Fitting a minibinder to a Fido domain-containing protein

This site on a Fido domain-containing protein from Actinomycetota poses a problem of mixed chemistry. Its helices set oily and aromatic side chains among arginines, lysines and acidic residues. A binder has to cover nonpolar surface without stranding charged groups away from water.

The target sequence is: MKPLLPIPYEVVLRIHEDQIEKFGGMPGIRDEGLLESALAQPFASFGGVELYPSVVAKAARYGYGIIKNHPFADGNKRTGTALMFTFLRANGVRFKPRIEESYDVIITLAEGSMSYEELVSWIEAQI

The starting design, an 86-residue minibinder, is: MEMDVSEIVVGEIEDEDGPKVLLLNIYTFKTKDKEEAFEVAKEAYEELEKELEDEDDDVRAFVYYDEKNKEWNLYVIFDKVVPLNQ

Co-folded model of the target and the binder:
């Protein structure tokens, strides 16, 4: 099995910039440290053991981390959602939830009512 | 209806026929009408899904409410996998 690779930093920025250009909002990174943390977390390890070993776990960490860390000035929900879908797709996971359900999940996550584990479970139920 | 579109290169992925590049085409639309947002998203999803040329191509859609601007944002992501050497 090939090692999973991070979404390139420049791709993350381009996705965010595209969202701002199309929908407006304040451009730019609010907190570079929180952005770097959110992008690194999916690949974190402790004691030589990956904390998020599966494609789904890493994808959920991307979405959860960006939405919760709020590293951009605006567009964090949109960007986090896009990164999650992109990582799943890039690693061969077909993930096509219903539109209304995705909306409800993202709102629940953004409101702080959904845990990371609940997000993982939701993704796993869709594939 | 007219939607704005962008193309973003994600990176390389492996495929049985050699290395490929994943491209995202992101179609966007915004409206103040919740019902219109969901209706347009479903219509766009269905139309783009009919245009899938390869089993590796995919369509995904979601809707988001922008509280700050009080607008519904629609995203339909049509991704393609193309040969690296094109």
């Amino acid at each position: 099995m090939k090692p999973l690779l991070p979404i390139p930093y420049e791709v993350v920025l381009r996705i965010h910039e595209d969202q701002i250009e199309k929908f407006g909002g304040m451009p730019g990174i609010r907190d570079e440290g929180l952005l770097e943390s959110a992008l690194a977390q999916p690949f974190a390890s402790f004691g030589g053991v990956e904390l998020y070993p599966s494609v789904v776990a890493k994808a959920a960490r991307y979405g959860y981390g960006i939405i919760k860390n709020h590293p951009f000035a605006d567009g964090n929900k949109r960007t986090g959602t896009a990164l999650m879908f992109t990582f799943l797709r890039a690693n061969g996971v077909r993930f096509k939830p219903r539109i209304e359900e995705s909306y409800d999940v993202i709102i629940t996550l953004a409101e702080g009512s959904m845990s990371y584990e609940e997000l993982v479970s939701w993704i796993e139920a869709q594939i | 209806m007219e939607m704005d579109v962008s193309e973003i290169v994600v990176g390389e992925i492996e495929d049985e026929d050699g290395p490929k590049v994943l491209l995202l085409n992101i179609y966007t639309f915004k409206t103040k009408d919740k019902e219109e947002a969901f209706e347009v998203a479903k219509e766009a999803y269905e139309e783009l899904e009919k245009e899938l040329e390869d089993e590796d191509d995919d369509v995904r859609a979601f809707v988001y409410y922008d509280e700050k601007n009080k607008e519904w944002n629609l995203y339909v992501i049509f991704d393609k996998v193309v040969p690296l050497n094109q």

All structures and binding outcomes here come from computer prediction, and none is measured. Each trial makes one change to the parent, meaning the best design so far.

Trial 1. What does V10→I, in the binder's first strand, do?

Result: The variant is predicted to bind more weakly and is dropped. Isoleucine adds one carbon to a branched side chain. Neither this variant nor the starting design can be placed reliably on the target, so contacts cannot explain the loss.

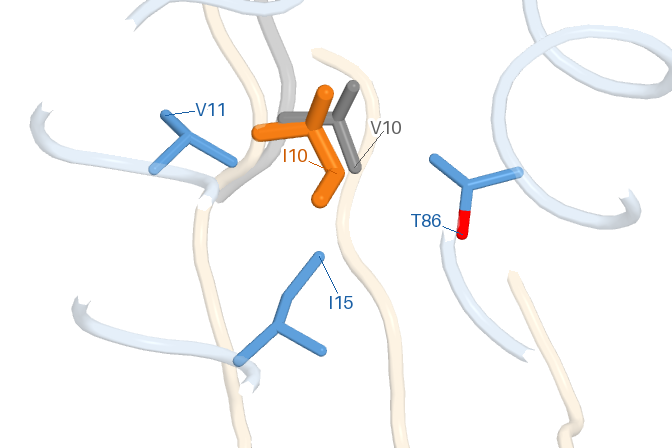
V10→I, with the old side chain in gray, the new one in orange and target residues V11, I15 and T86 in blue. The close-ups each come from a single predicted structure, whose polar contacts are dashed; the text follows the consensus of the predictions, so the two can differ.

Trial 2. How does D58→I, in the third strand, fare?

Result: It underperforms in silico, and the parent stays. A negative charge gives way to a hydrocarbon, but with the binder's position still uncertain, the cause is unclear.

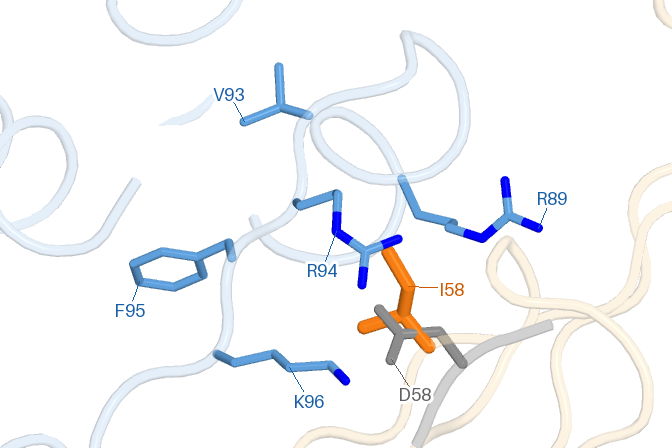
D58→I beside target residues R89, V93, R94, F95 and K96.

Trial 3. What follows from E14→D in the first strand?

Result: Predicted binding is about the same, and the change is not kept. Aspartate holds the same charge on a shorter side chain, and neither design docks convincingly.

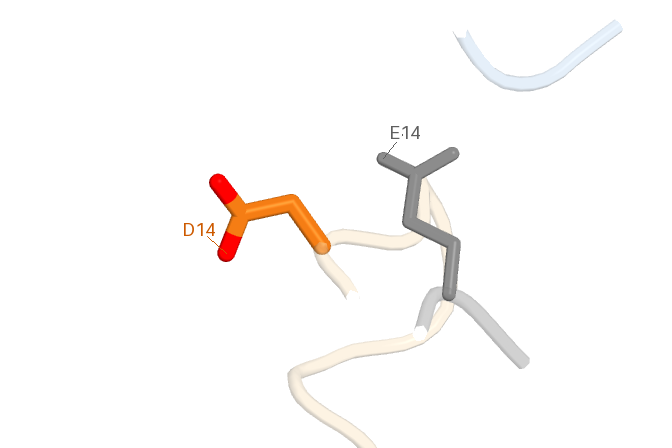
E14→D, with the old binder laid onto the new pose and no target residue near enough to draw.

Trial 4. What happens with I77→L in the fourth strand?

Result: The variant is predicted to bind more tightly and becomes the parent. The binder now takes up a credible position, with its L77 resting against target F85. Leucine and isoleucine have the same atoms and branch at different points, so the gain probably comes from shape.

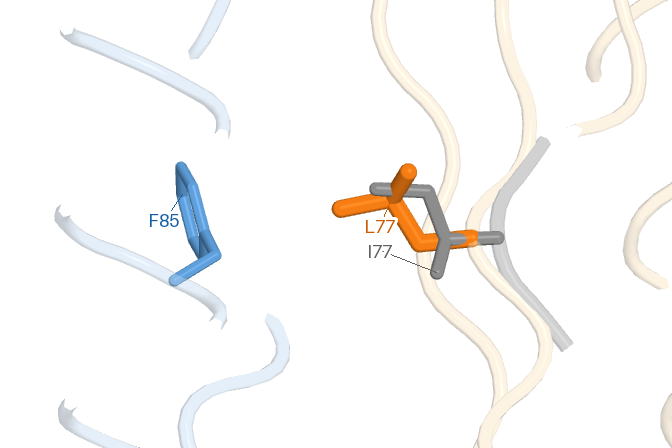
I77→L next to target F85.

Trial 5. How does the design respond to I8→K in the first strand?

Result: It is predicted to bind far more weakly, so I8 stays. In the parent, I8 lies against target R14 and I15, whereas the lysine variant has no dependable placement. A positive charge is likely unwelcome between an arginine and a nonpolar side chain.

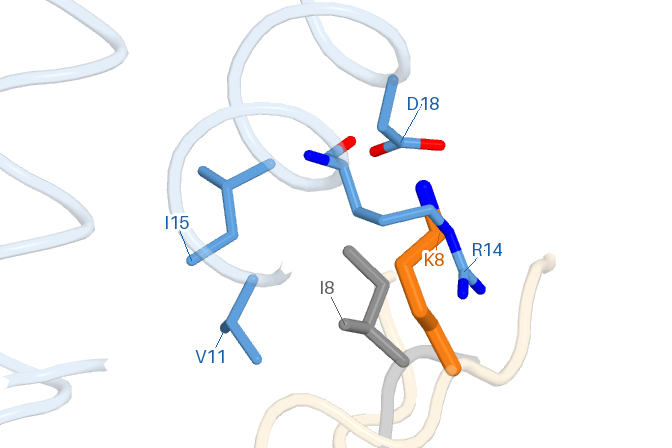
I8→K, with the variant laid onto the earlier design's pose near target V11, R14, I15 and D18.

Trial 6. What does K42→R do in the binder's first helix?

Result: The variant is level with the parent in silico and is set aside. Binder K42 touches target I99 and forms a salt bridge, a pairing of opposite charges, with target E100. Arginine keeps the bridge and loses the I99 contact. Elsewhere, binder R60 moves its hydrogen bond from the backbone of target F95 to that of F85 and leaves the like charge of target K96, with no net benefit.

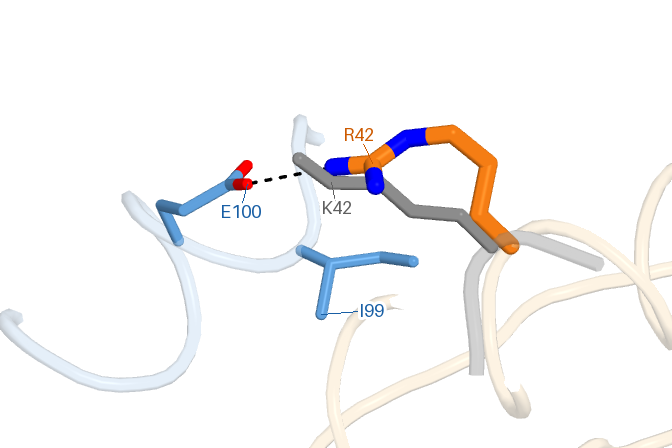
K42→R with target I99 and E100.

Trial 7. What comes of D4→E in the first strand?

Result: Predicted binding hardly moves, and D4 remains. Both acids lie against target K22, so the extra carbon seems to be tolerated. Binder R60 again moves away from target K96 without an evident gain.

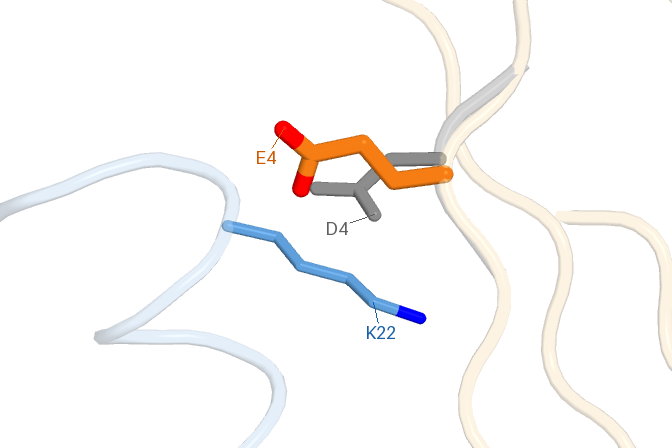
D4→E beside target K22.

Trial 8. And what about D4→Y at the same position?

Result: This variant underperforms badly in silico and is discarded. Where aspartate meets target K22 in the parent, tyrosine leaves the whole binding arrangement uncertain. Taken with the glutamate variant, this suggests that an acid suits the neighbouring lysine much better than a bulky neutral ring does.

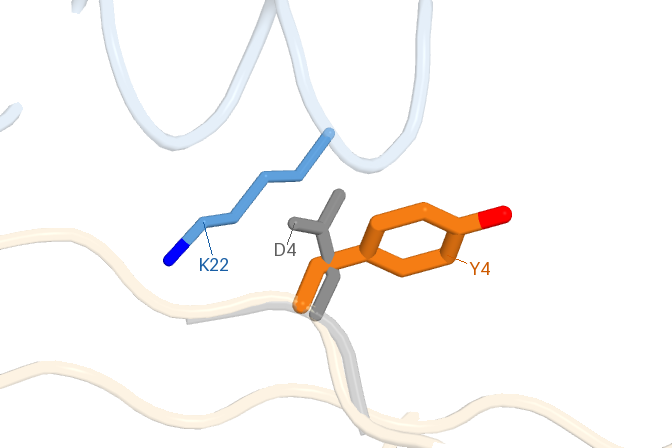
D4→Y beside target K22.

Trial 9. What is the effect of D79→W in the fourth strand?

Result: The variant outperforms the parent in silico and replaces it. Binder D79 forms a salt bridge with target R89. Tryptophan gives that up but still touches R89, spreads onto target F85 and T86, and hydrogen bonds to T86. Binder D58 also reaches target R89, and binder L77 meets target A82, while a backbone hydrogen bond to target K22 and a contact with target I99 disappear. The broad ring, with its NH donor, plausibly offers more here than the charge pair does.

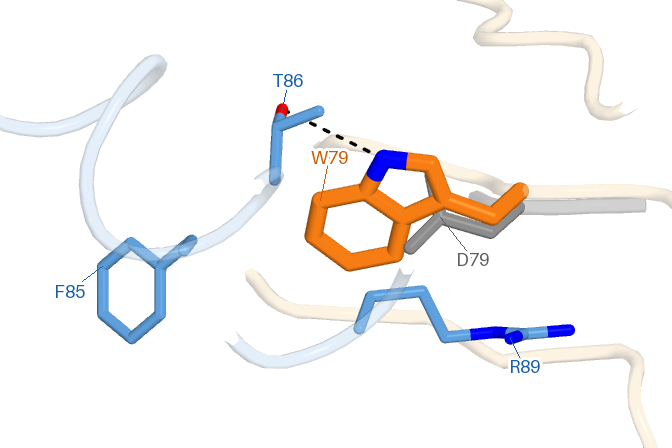
D79→W among target F85, T86 and R89.

Trial 10. How does Y75→L, on the same strand, compare?

Result: It is predicted to bind more tightly and is carried forward. The tyrosine contacts target Q19, F23 and R78 and hydrogen bonds to the R78 backbone, while leucine keeps only the contact with R78. Those local losses do not explain a gain. The smaller residue may let the binder settle differently, since binder D56 gains a salt bridge with target R94 and binder Y64 now touches target T81.

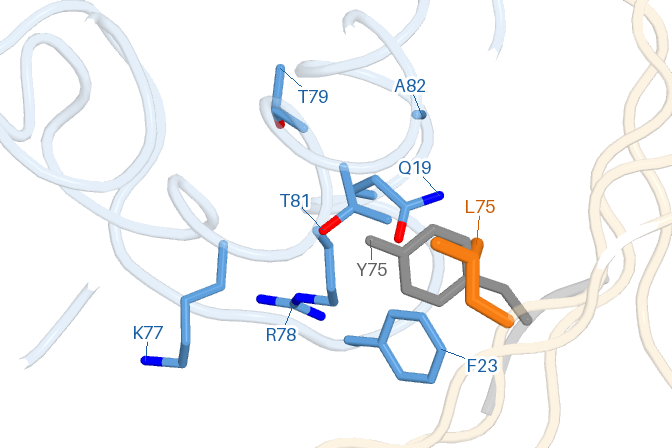
Y75→L with nearby target residues including Q19, F23, R78 and T81.

Trial 11. What does L24→Y do in the second strand?

Result: The variant is predicted to bind much more weakly, and L24 is retained. The leucine sits against target I15, and with tyrosine the binder can no longer be positioned with confidence. The wide ring and its hydroxyl may fit poorly in this nonpolar spot.

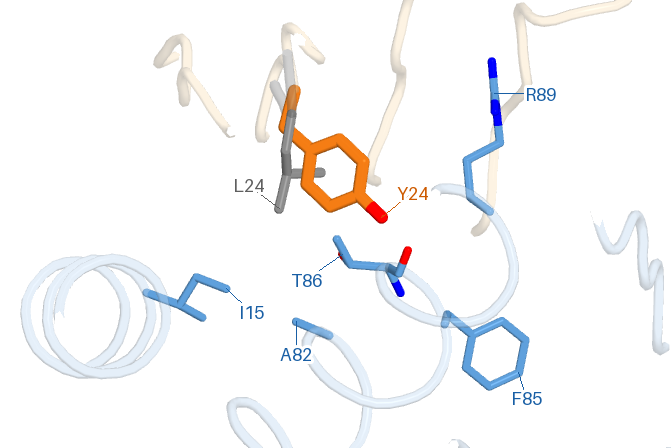
L24→Y, with the variant laid onto the earlier design's pose near target I15, A82, F85, T86 and R89.

Trial 12. Where does Y64→I, in the third strand, leave the design?

Result: It outperforms the parent by a wide margin in silico and takes its place. Isoleucine touches the same target residues as tyrosine, namely K77, R78, T81 and I106, and gives up a hydrogen bond to T81. The backbone of binder Y65 now hydrogen bonds to target K77, and binder K34 and V63 reach target Y103. Binder L22 loses target R89, and the salt bridge to target R94 goes. A compact side chain may allow this strand to seat more closely.

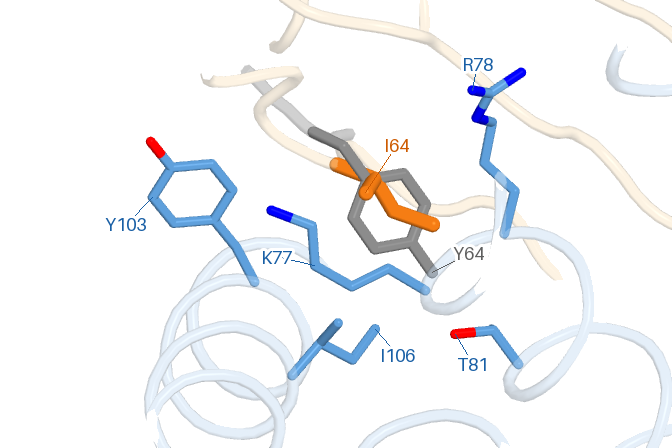
Y64→I surrounded by target K77, R78, T81, Y103 and I106.

Trial 13. What happens with I26→L in the second strand?

Result: The two designs perform alike in silico, so the parent stands. Isoleucine only grazes target I15, D18 and Q19, and leucine just brushes the latter two. Branching probably matters little where contact is so light.

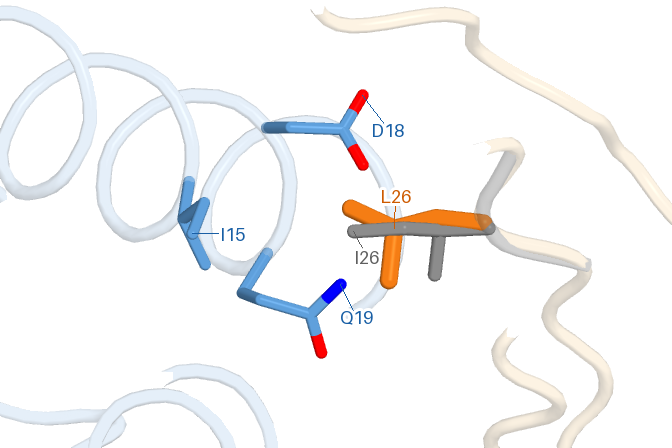
I26→L near target I15, D18 and Q19.

Trial 14. How does F38→W, in the first helix, fare?

Result: Predicted binding is essentially unchanged, and F38 stays. Either ring covers target I99, E100 and Y103. The larger one finds no new partner, while binder K34 and V63 lose target Y103 and binder I64 loses target T81, at no apparent overall cost.

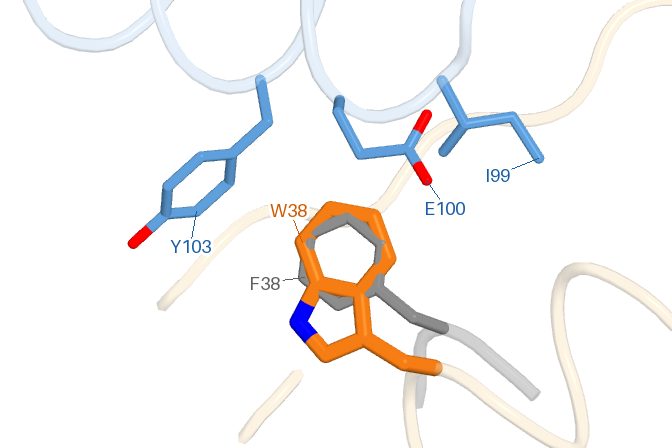
F38→W with target I99, E100 and Y103.

Trial 15. What follows from T28→Y in the second strand?

Result: The variant roughly matches the parent in silico and is not adopted. Tyrosine keeps threonine's contacts with target K22 and F23 and adds hydrogen bonds to target D18 and Q19. Binder N73 loses its hydrogen bond to target R78. That loss, or the cost of taking polar groups out of water, may cancel the additions.

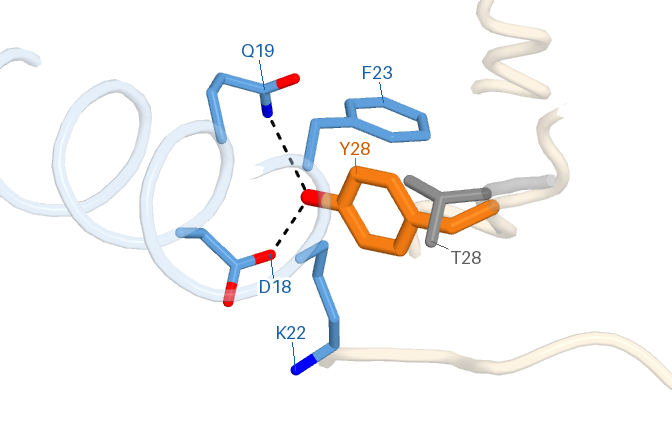
T28→Y beside target D18, Q19, K22 and F23.

Trial 16. What does L75→Y do now that the binder carries I64?

Result: Restoring the tyrosine is predicted to make the design bind more weakly, so leucine stays. In this parent L75 meets target Q19 and R78, whereas tyrosine meets F23 and R78. Other contacts shift too, with gains at target K22, F85 and R89 and losses at target I99, S102 and Y103. Leucine wins in both backgrounds, perhaps because the ring alters how the binder sits.

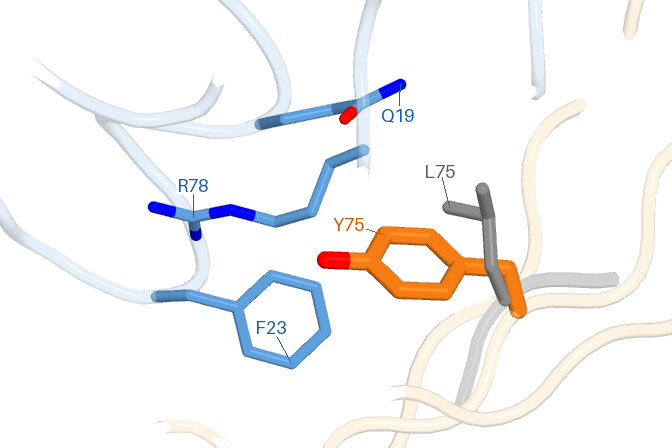
L75→Y with target Q19, F23 and R78.

Trial 17. What is the effect of V81→D in the fourth strand?

Result: There is no clear difference in predicted binding, and the parent is kept. Valine scarcely reaches target R89, while aspartate forms a salt bridge with it. Competition from water may leave that pairing worth little.

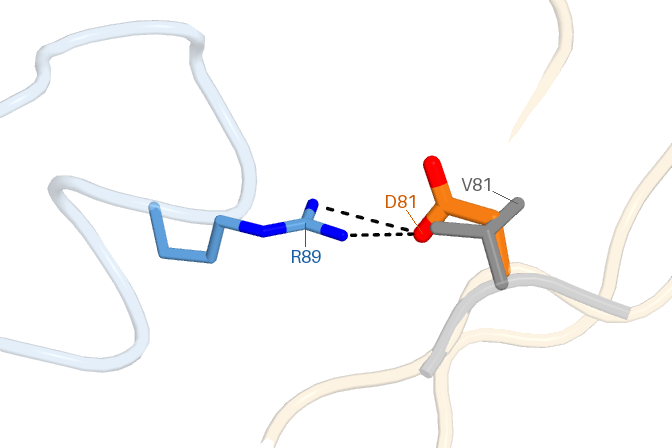
V81→D next to target R89.

Trial 18. How does the design respond to L24→M in the second strand?

Result: It is predicted to bind about as well as the parent, which stays. Methionine rests on target I15 just as leucine does. Set beside the tyrosine variant, this suggests room for a medium nonpolar chain but not for a large, rigid ring.

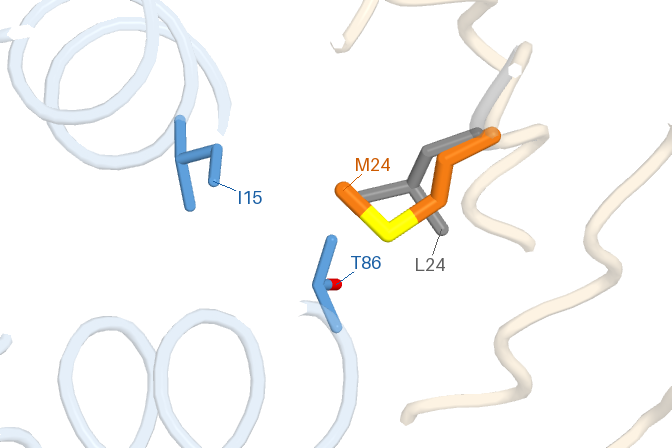
L24→M near target I15 and T86.

Trial 19. What comes of V63→W in the third strand?

Result: The variant underperforms heavily in silico and is rejected. Tryptophan keeps valine's contacts with target I99 and Y103 and adds E100. However, binder F38 loses both I99 and Y103 on the target, and binder K34 loses Y103 as well. The big ring probably crowds out its own neighbours, and new contacts at target R78 and R89 do not appear to compensate.

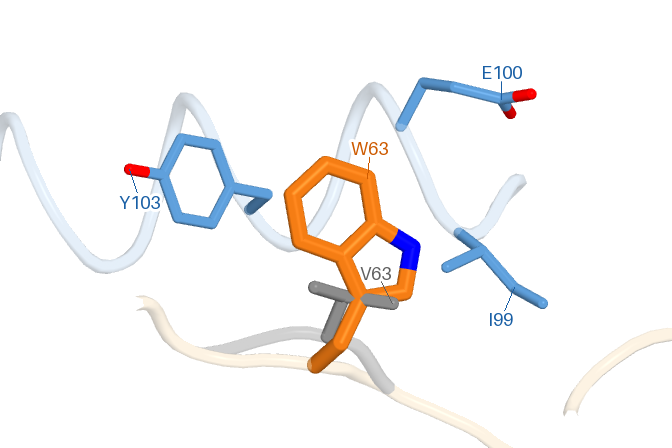
V63→W with target I99, E100 and Y103.

The best design overall is the one from trial 12, carrying I77→L, D79→W, Y75→L and Y64→I. It is predicted to bind far more tightly than the start, and its interface is modelled with confidence.

Its sequence is: MEMDVSEIVVGEIEDEDGPKVLLLNIYTFKTKDKEEAFEVAKEAYEELEKELEDEDDDVRAFVIYDEKNKEWNLLVLFWKVVPLNQ

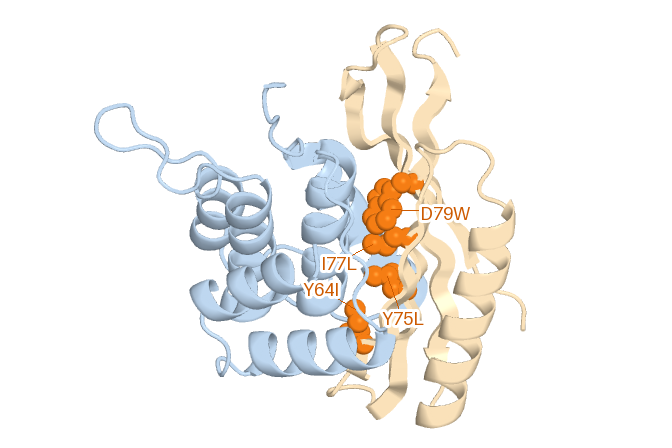
The whole final complex, with the target in pale blue, the binder in pale orange and the side chains that differ from the start as orange spheres.

The predictions favor an interface built on nonpolar side chains of well-matched size along the binder's third and fourth strands. Binder I64 lies against target K77, R78, T81 and I106, binder L75 against target Q19 and R78, and binder L77 against target A82. Aliphatic residues beat tyrosine at 64 and 75, and leucine beats isoleucine at 77. At binder position 79, tryptophan is preferred to aspartate, spanning target F85, T86 and R89. Binder F62 also meets target T81, F85 and S102, though no trial tests it.

Around that core, the predictions favor medium nonpolar residues at binder positions 8 and 24, facing target I15, and an acid at binder position 4, beside target K22. Target I99 and Y103 are well served by a small valine at binder position 63 together with an aromatic ring at 38. Either lysine or arginine at binder position 42 pairs with target E100.

They weigh most strongly against lysine at binder position 8, tyrosine at 4, 24 or 64, and tryptophan at 63. Isoleucine at 10 or 58 also fares worse in the starting design. Extra hydrogen bonds from binder position 28 and a salt bridge from 81 bring no computed gain, which suggests that this site rewards fit more than added polar contacts.